Side-chain replacements in a minibinder against Lj965 prophage protein

The target is Lj965 prophage protein, with the sequence: MRLKDSDLITVYLREPMNTQDDEGYSICGWGDPQPIRMNVQSAGGTVNAQLYGKDIKYIKTCKYQGDLLAEGHGEGFGVCLKVSSSSDPDYKITAIQEFSTHKNVTLERIKRDEQND

The starting minibinder has the sequence: SEERRVIRLIRRYMRFYRRGTMTRRRLRRFKRRMRRFGYDFLGDIDDDMSDEDFRRMVDWVMNFFRRYFPDV

In silico complex, binder last:
Amino acid sequence: MRLKDSDLITVYLREPMNTQDDEGYSICGWGDPQPIRMNVQSAGGTVNAQLYGKDIKYIKTCKYQGDLLAEGHGEGFGVCLKVSSSSDPDYKITAIQEFSTHKNVTLERIKRDEQND
Amino acid sequence: SEERRVIRLIRRYMRFYRRGTMTRRRLRRFKRRMRRFGYDFLGDIDDDMSDEDFRRMVDWVMNFFRRYFPDV
């Protein structure tokens, strides 16, 4: 399978990393944005939102053909999807599955209140 | 309720998966039934994919539901 450029959007990958606050304490932070191209589809349509609990409606299923993500490398990374690349990511990668021609990548929305604590 | 029917359907096919008896016919039937509940983007695949890609598609589909549905 080959993904056409018209089916792709640019999103920004953010590696999780420990950083330090102004007092030198370690905190969870995000690395510099890395642009990647993905096909992105919602996993939960209108029916899915009615059938699931509070979190499943915020899931994206993506197809990716690059080399920055692989099974075992990229799970837990942030993705800036609907926010600027300089913002904290609004999605995180929860699963990566490799196929012979592409990778399926699952994104789950990060709740804003939890992210800003 | 419709949620209970969806959960029972997922559990039925999860049992096939755990037993190693997910066939191409069973996966095709699962995705057709799940489409009625709005899951038409999950693992829609043709039967002509390689055996290895098929196995990986079964893993992806079933692990998606295991991750997001408790007790399946």
């Amino acid at each position: 399978m080959r993904l056409k450029d018209s089916d792709l959007i640019t999103v920004y990958l953010r590696e999780p990393m420990n950083t330090q606050d102004d007092e030198g304490y370690s905190i969870c932070g995000w690395g510099d944005p890395q642009p990647i191209r993905m096909n992105v589809q919602s996993a939960g349509g209108t029916v899915n939102a009615q059938l699931y609990g509070k979190d499943i409606k915020y899931i994206k299923t993506c197809k990716y053909q690059g080399d920055l993500l692989a099974e075992g490398h990229g799970e837990g990374f942030g993705v800036c999807l609907k926010v600027s690349s300089s913002s904290d990511p609004d999605y995180k990668i929860t699963a990566i599955q490799e196929f012979s021609t592409h990778k399926n990548v699952t994104l789950e929305r990060i709740k804003r209140d939890e992210q800003n604590d | 309720s419709e949620e209970r029917r969806v959960i029972r359907l997922i559990r039925r096919y999860m049992r096939f998966y755990r037993r190693g008896t997910m066939t191409r016919r069973r996966l095709r039937r699962f995705k057709r039934r799940m489409r009625r509940f709005g899951y038409d983007f999950l693992g829609d695949i043709d039967d002509d994919m390689s055996d290895e890609d098929f196995r990986r598609m079964v893993d992806w589909v079933m692990n998606f539901f295991r991750r997001y549905f408790p007790d399946v």

All structures and binding effects described here are computed predictions that only experiments could confirm.

Candidate 1 applies F41→Y + M57→Q + D59→Y + R67→N to the starting design, the initial template. Binder loop residue F41 rests on target A43 and T61. In binder helix 3, M57 contacts target F99, D59 grazes target Q97, and R67 lies against target T94 and hydrogen-bonds to its backbone. The combination is expected to reduce affinity and is not kept. Y41 adds contact with target Q41 and a hydrogen bond to the target G44 backbone, and Q57 stays on F99. However, N67 leaves target T94 and binder Y68 loses its hydrogen bond there, which may outweigh the gains in the loop.

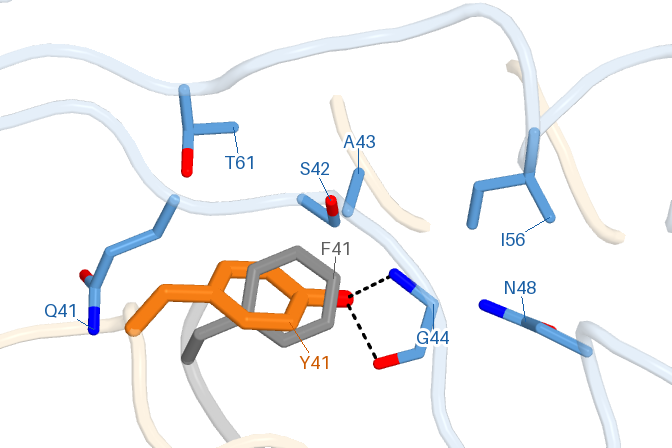
F41→Y near target Q41, A43, G44 and T61, with the old side chain gray, the new one orange and target residues blue. Dashes in these pictures mark polar contacts in a single prediction; the text follows the consensus of the predictions, so the two can differ.

Candidate 2 carries D53→S + F64→H in helix 3. D53 contacts target F99 and hydrogen-bonds to target S100, while F64 sits against target A43, I56 and I59. The pair is predicted to diminish binding sharply, and no reliable bound arrangement emerges. Serine may be too short to reach S100, and histidine too polar for the isoleucine patch, but their effects cannot be separated.

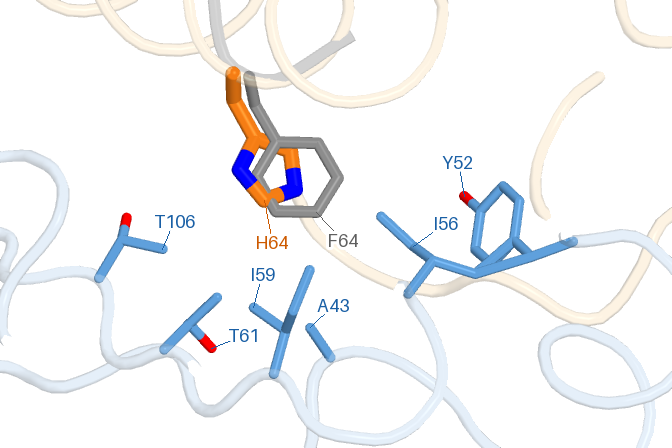
F64→H, overlaid on the template's pose, near target A43, I56 and I59.

Candidate 3 combines Y39→M + R56→Y + M57→V + R67→F. Loop residue Y39 has no persistent partner, R56 and M57 lean on target F99, and R56 and R67 hydrogen-bond to the backbones of target E98 and T94, respectively. This is expected to be a much weaker binder, and its placement is uncertain. Exchanging flexible arginine donors for aromatic rings could cost those hydrogen bonds.

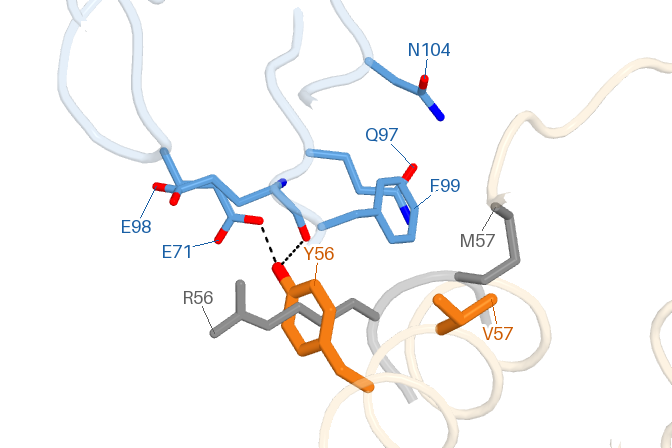
R56→Y + M57→V near target Q97, E98 and F99.

In candidate 4, E2→L + M57→F alters a helix 1 residue with no lasting target contact and the methionine beside target F99. The replacements are expected to hurt considerably, and new contacts cannot be assigned with confidence. A rigid ring may fit beside F99 less easily than a flexible chain, although E2→L could also contribute.

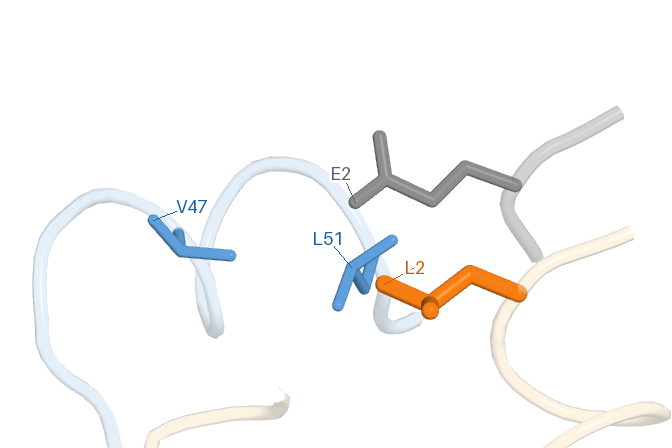
E2→L, overlaid on the template's pose, with target V47 and L51.

Candidate 5 changes two loop residues, Y39→Q + F69→W. Y39 has no consistent contact, whereas F69 lies against target Y52. The pair is predicted to be very harmful, leaving the complex poorly defined. Tryptophan may be too bulky beside Y52, or the lost tyrosine may have supported the binder's own loop.

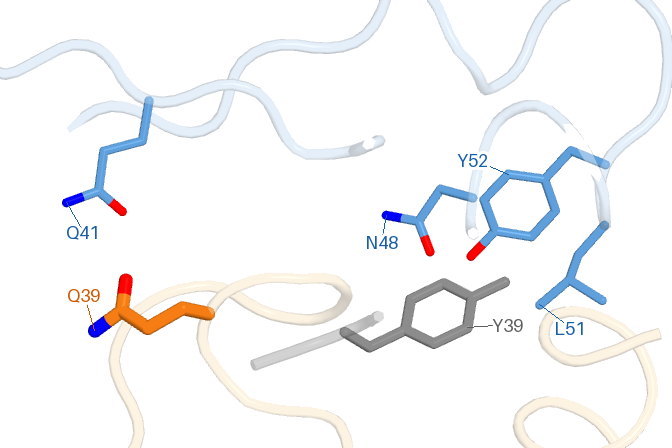
Y39→Q, overlaid on the template's pose, with target N48, L51 and Y52.

Candidate 6 introduces M14→L + M57→E. M14 in helix 1 lies outside the interface, and M57 contacts target F99. The pair is expected to enhance affinity, and this design becomes the template. L14 remains out of contact and E57 stays on F99, presumably through its methylene groups. Elsewhere, binder R56 gains a backbone hydrogen bond with target Q97 and binder Y68 bonds to target E108, while binder R67 no longer rests on target T94. A subtly better seating of helix 3 could explain the gain, which cannot be credited to either replacement alone.

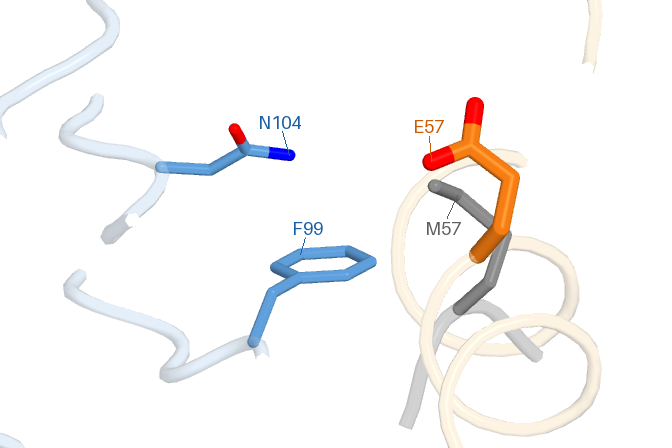
M57→E beside target F99 and N104.

Candidate 7 makes the single replacement R36→G in helix 2, where the arginine has no regular contact with the target. It is predicted to be harmless but of no clear benefit, so the template stands. Glycine finds no partner either, consistent with a position that contributes little to this template's interface.

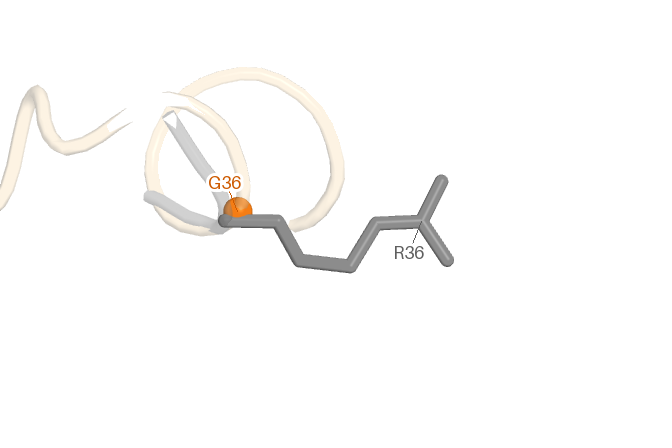
R36→G, with no target residue near enough to be drawn.

Candidate 8, Y39→R, replaces a loop tyrosine that now brushes target A43, G45 and I56. It is expected to reduce affinity greatly, and no dependable binding mode is found. As the only replacement, it shows that light contact does not make a residue dispensable. A charged side chain probably suits this largely nonpolar surface, or the loop itself, less well than a ring.

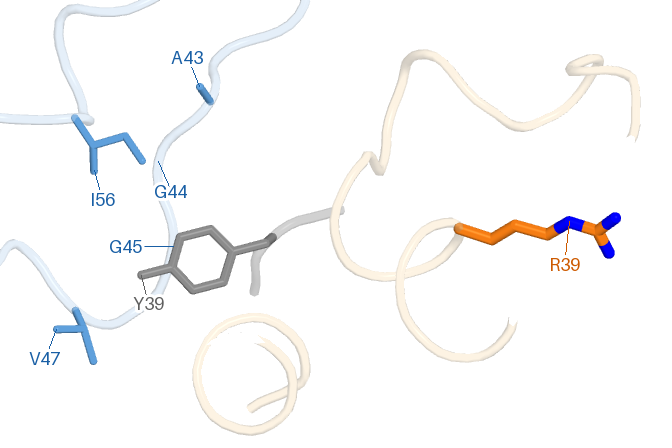
Y39→R, overlaid on the template's pose, near target A43, G45, V47 and I56.

Candidate 9 carries V6→L + F37→Q + G43→F + W60→F. V6 in helix 1 and F37 in helix 2 only skim target V47 and G45, respectively, and loop residue G43 has no stable contact. W60 in helix 3 covers target T61, Q97 and N104. The set is predicted to boost binding, and all four replacements enter the template.

The smaller F60 keeps target T61 and N104, L6 grazes target L51, Q37 grazes target T46 and V47, and F43 stays unengaged. The gains appear in the binder's central loop: G38 forms a backbone-to-backbone hydrogen bond with target G44, F41 reaches target S42, and D44 meets target K63. Binder F64 loses target A43. A closer loop fit is the likely benefit, though the responsible replacement is unknown.

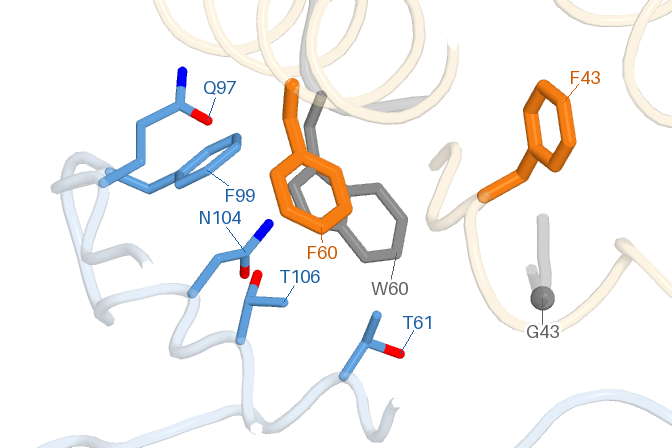
W60→F + G43→F with target T61, Q97 and N104.

Candidate 10 combines G38→V + E57→R + F64→L + F69→K. G38 makes the backbone bond to target G44, E57 contacts target F99, F64 covers target I56 and I59, and F69 just reaches I56. Together the replacements are expected to hurt severely, and the binder cannot be placed reliably. Plausible causes include a branched residue distorting the loop, the charge reversal at position 57, and the loss of aromatic rings near the isoleucines.

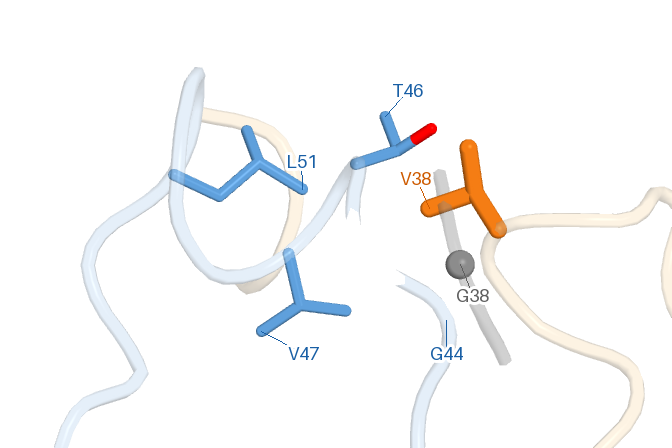
G38→V, overlaid on the template's pose, near target G44, T46 and V47.

Candidate 11 repeats R36→G on the present template, in which the arginine lightly touches target T46. This time the replacement is predicted to be harmful. Glycine loses that contact, which seems too marginal to explain the result fully. Added flexibility in helix 2 may matter more now that the adjoining loop is bonded to the target.

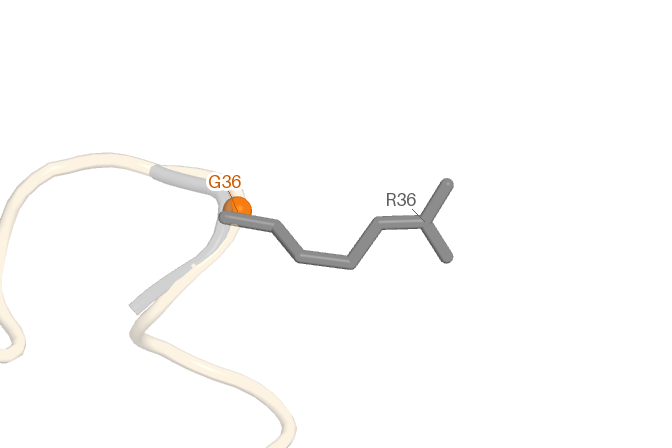
R36→G, shown without target residues because none is close enough.

Candidate 12, Q37→N, shortens a helix 2 side chain that grazes target T46 and V47. The result is expected to be a weaker binder. N37 retains only a faint contact with V47, and binder G38 loses its backbone bond to target G44. Because the amide is preserved, side-chain length or local backbone preference is the likely cause.

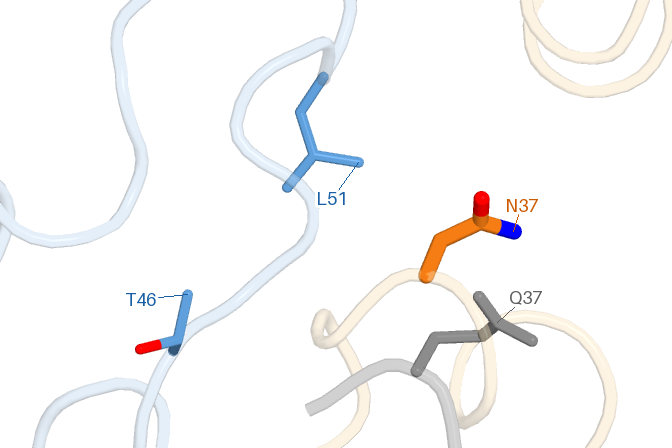
Q37→N with target T46 and L51.

In candidate 13, L42→R replaces a loop leucine in glancing contact with target T61. It is predicted to diminish binding strongly, with no well-defined complex. So slight a contact does not explain the loss. The leucine may help hold the loop in shape, a role that charged arginine would fill poorly.

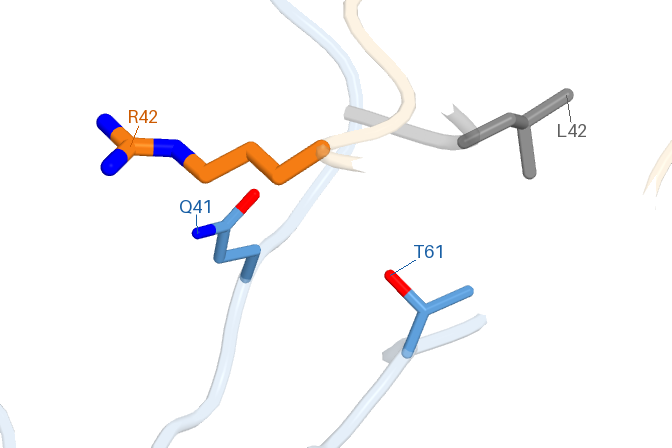
L42→R, overlaid on the template's pose, near target Q41 and T61.

Candidate 14 introduces D44→E + E57→R + D59→E + F60→Y. D44 contacts target K63, E57 rests on target F99, D59 skims target Q97, and F60 sits on target T61 and N104. The set is expected to reduce affinity substantially, even though E44 forms a salt bridge with K63 and positions 57 and 59 keep their partners. Y60 trades T61 for Q97, and the binder also loses the G38 bond to target G44, the F41 contact with target S42 and the F64 contact with target I59. The added hydroxyl or the reversed charge may shift the binder at a cost the salt bridge cannot repay.

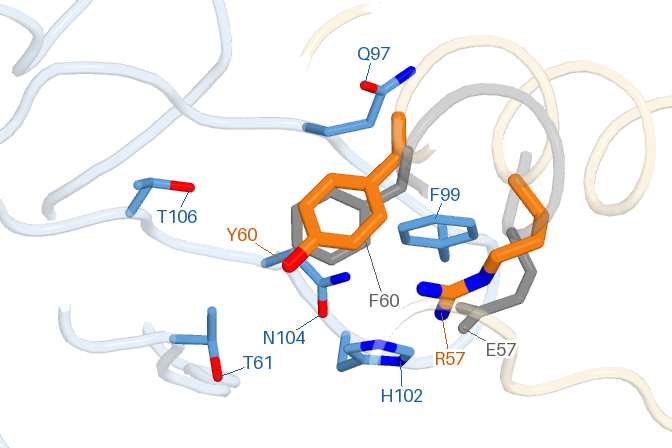
F60→Y + E57→R near target T61, Q97, F99 and N104.

Candidate 15, E52→D, shortens an acidic helix 3 residue that has no sustained target contact. The replacement is expected to help and is carried into the template. D52 does not engage the target either, so the contacts offer no explanation; an indirect effect on the helix is possible.

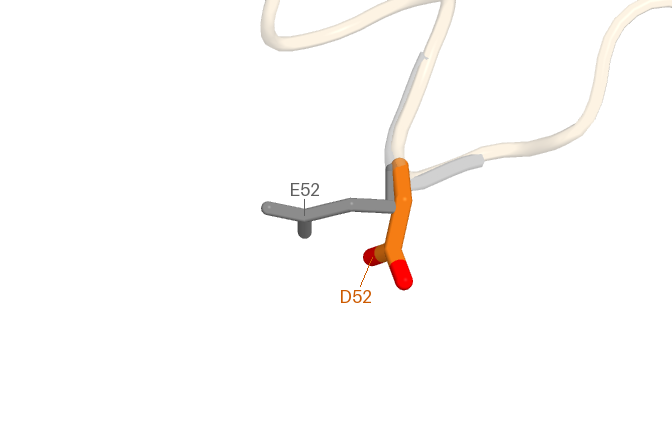
E52→D, with no target residue close enough to appear.

Candidate 16 carries R35→Q + Y39→E + F60→Y + F64→M. R35 in helix 2 is outside the interface, Y39 now lies against target V47 and I56, F60 contacts target T61 and N104, and F64 covers target I59. This design is expected to be a far weaker binder, and its position on the target is unresolved. A carboxylate facing valine and isoleucine is a plausible cause, although both phenylalanine replacements may add to it.

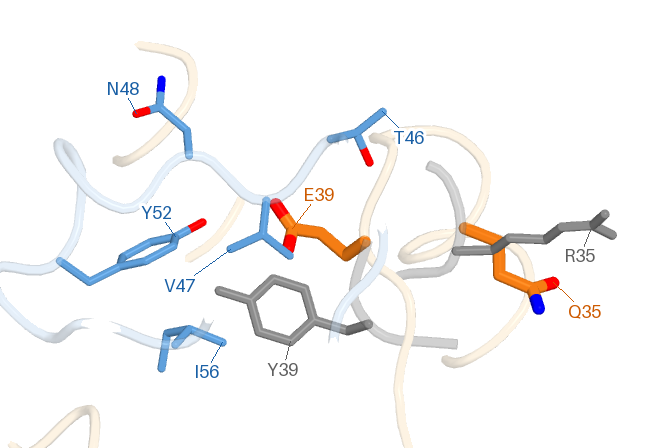
Y39→E + R35→Q, overlaid on the template's pose, with target T46, V47 and I56.

Candidate 17, G38→N, adds a side chain to the loop glycine whose backbone hydrogen-bonds to target G44 and T46. It is predicted to be highly harmful. N38 touches G44 but makes neither bond, and hydrogen bonds also disappear between binder F41 and target T61 and between binder Y68 and target T94. Glycine's small size and backbone freedom probably allow a close approach on which more distant contacts depend.

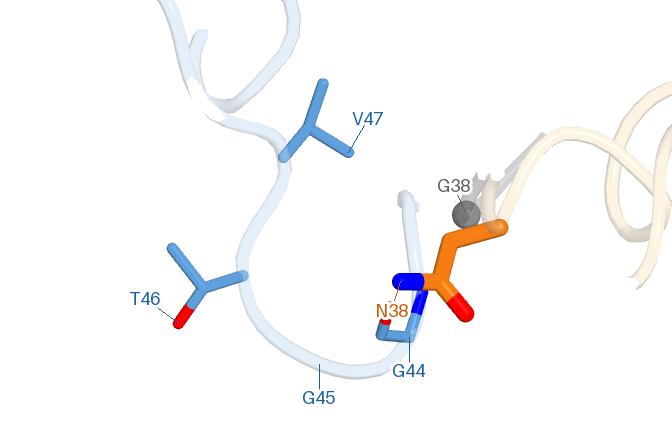
G38→N beside target G44, G45, T46 and V47.

Candidate 18 combines E3→M + R36→T + R56→V + Y68→Q. E3 in helix 1 contacts target L51, R36 brushes target T46, and R56 rests on target F99 with a backbone bond to target Q97. Y68 in helix 3 lies against target I59 and E108 and hydrogen-bonds to target T94 and E108. The set is expected to hurt greatly and yields no trustworthy complex. Glutamine probably cannot reproduce tyrosine's combination of ring and hydroxyl, and valine is a poor helix former, but neither effect is isolated.

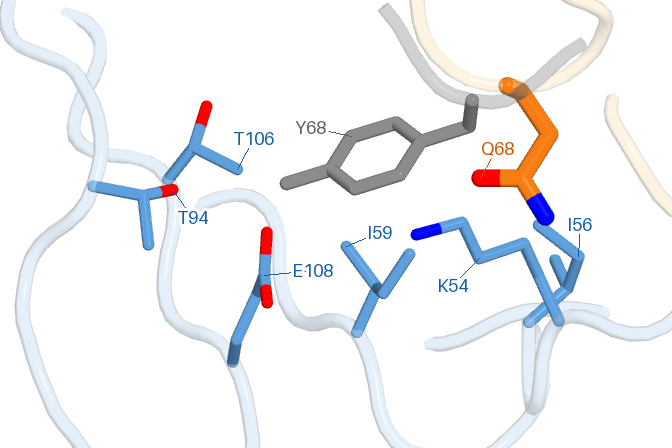
Y68→Q, overlaid on the template's pose, near target I59, T94 and E108.

The best design overall is candidate 15, which carries V6→L + M14→L + F37→Q + G43→F + E52→D + M57→E + W60→F. It is expected to be a much stronger binder than the starting design, and its interface is modelled with confidence.

Its sequence is: SEERRLIRLIRRYLRFYRRGTMTRRRLRRFKRRMRRQGYDFLFDIDDDMSDDDFRREVDFVMNFFRRYFPDV

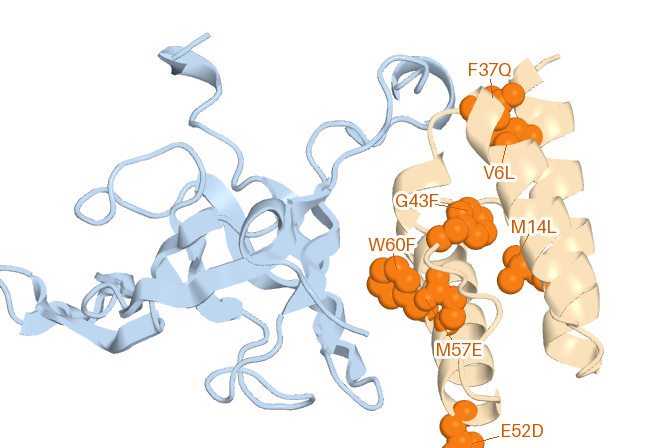
The whole final complex, with the target pale blue, the binder pale orange and side chains that differ from the start as orange spheres.

Against this target, the predictions favor a binder loop that fits closely along target residues 41 to 47. Single replacements give the clearest evidence, supporting glycine at binder position 38, an aromatic residue at 39, a nonpolar residue at 42, glutamine over asparagine at 37 and, once the loop is engaged, arginine over glycine at 36. In the final model, binder F41 also covers target Q41, S42, A43 and T61, and acidic D44 pairs with target K63.

Along helix 3, where the evidence comes mostly from combined replacements, the predictions favor phenylalanine at 60 against target T61 and N104, phenylalanine at 64 against target I59, and tyrosine at 68 bonded to target T94 and E108. Binder D53, R56 and E57 surround target F99, D53 also bonds to target S100, and R67 forms a salt bridge with target E108. Aspartate is preferred to glutamate at binder position 52 despite making no contact. Outside this helix, binder E3, L6 and F69 cover target L51 and Y52.

The predictions disfavor charge at binder positions 39 and 42, a side chain at 38, and combinations that remove the rings at 64 or 68 or place arginine at 57 or tyrosine at 60. A new hydrogen bond or salt bridge is not expected to help when it comes at the expense of established contacts.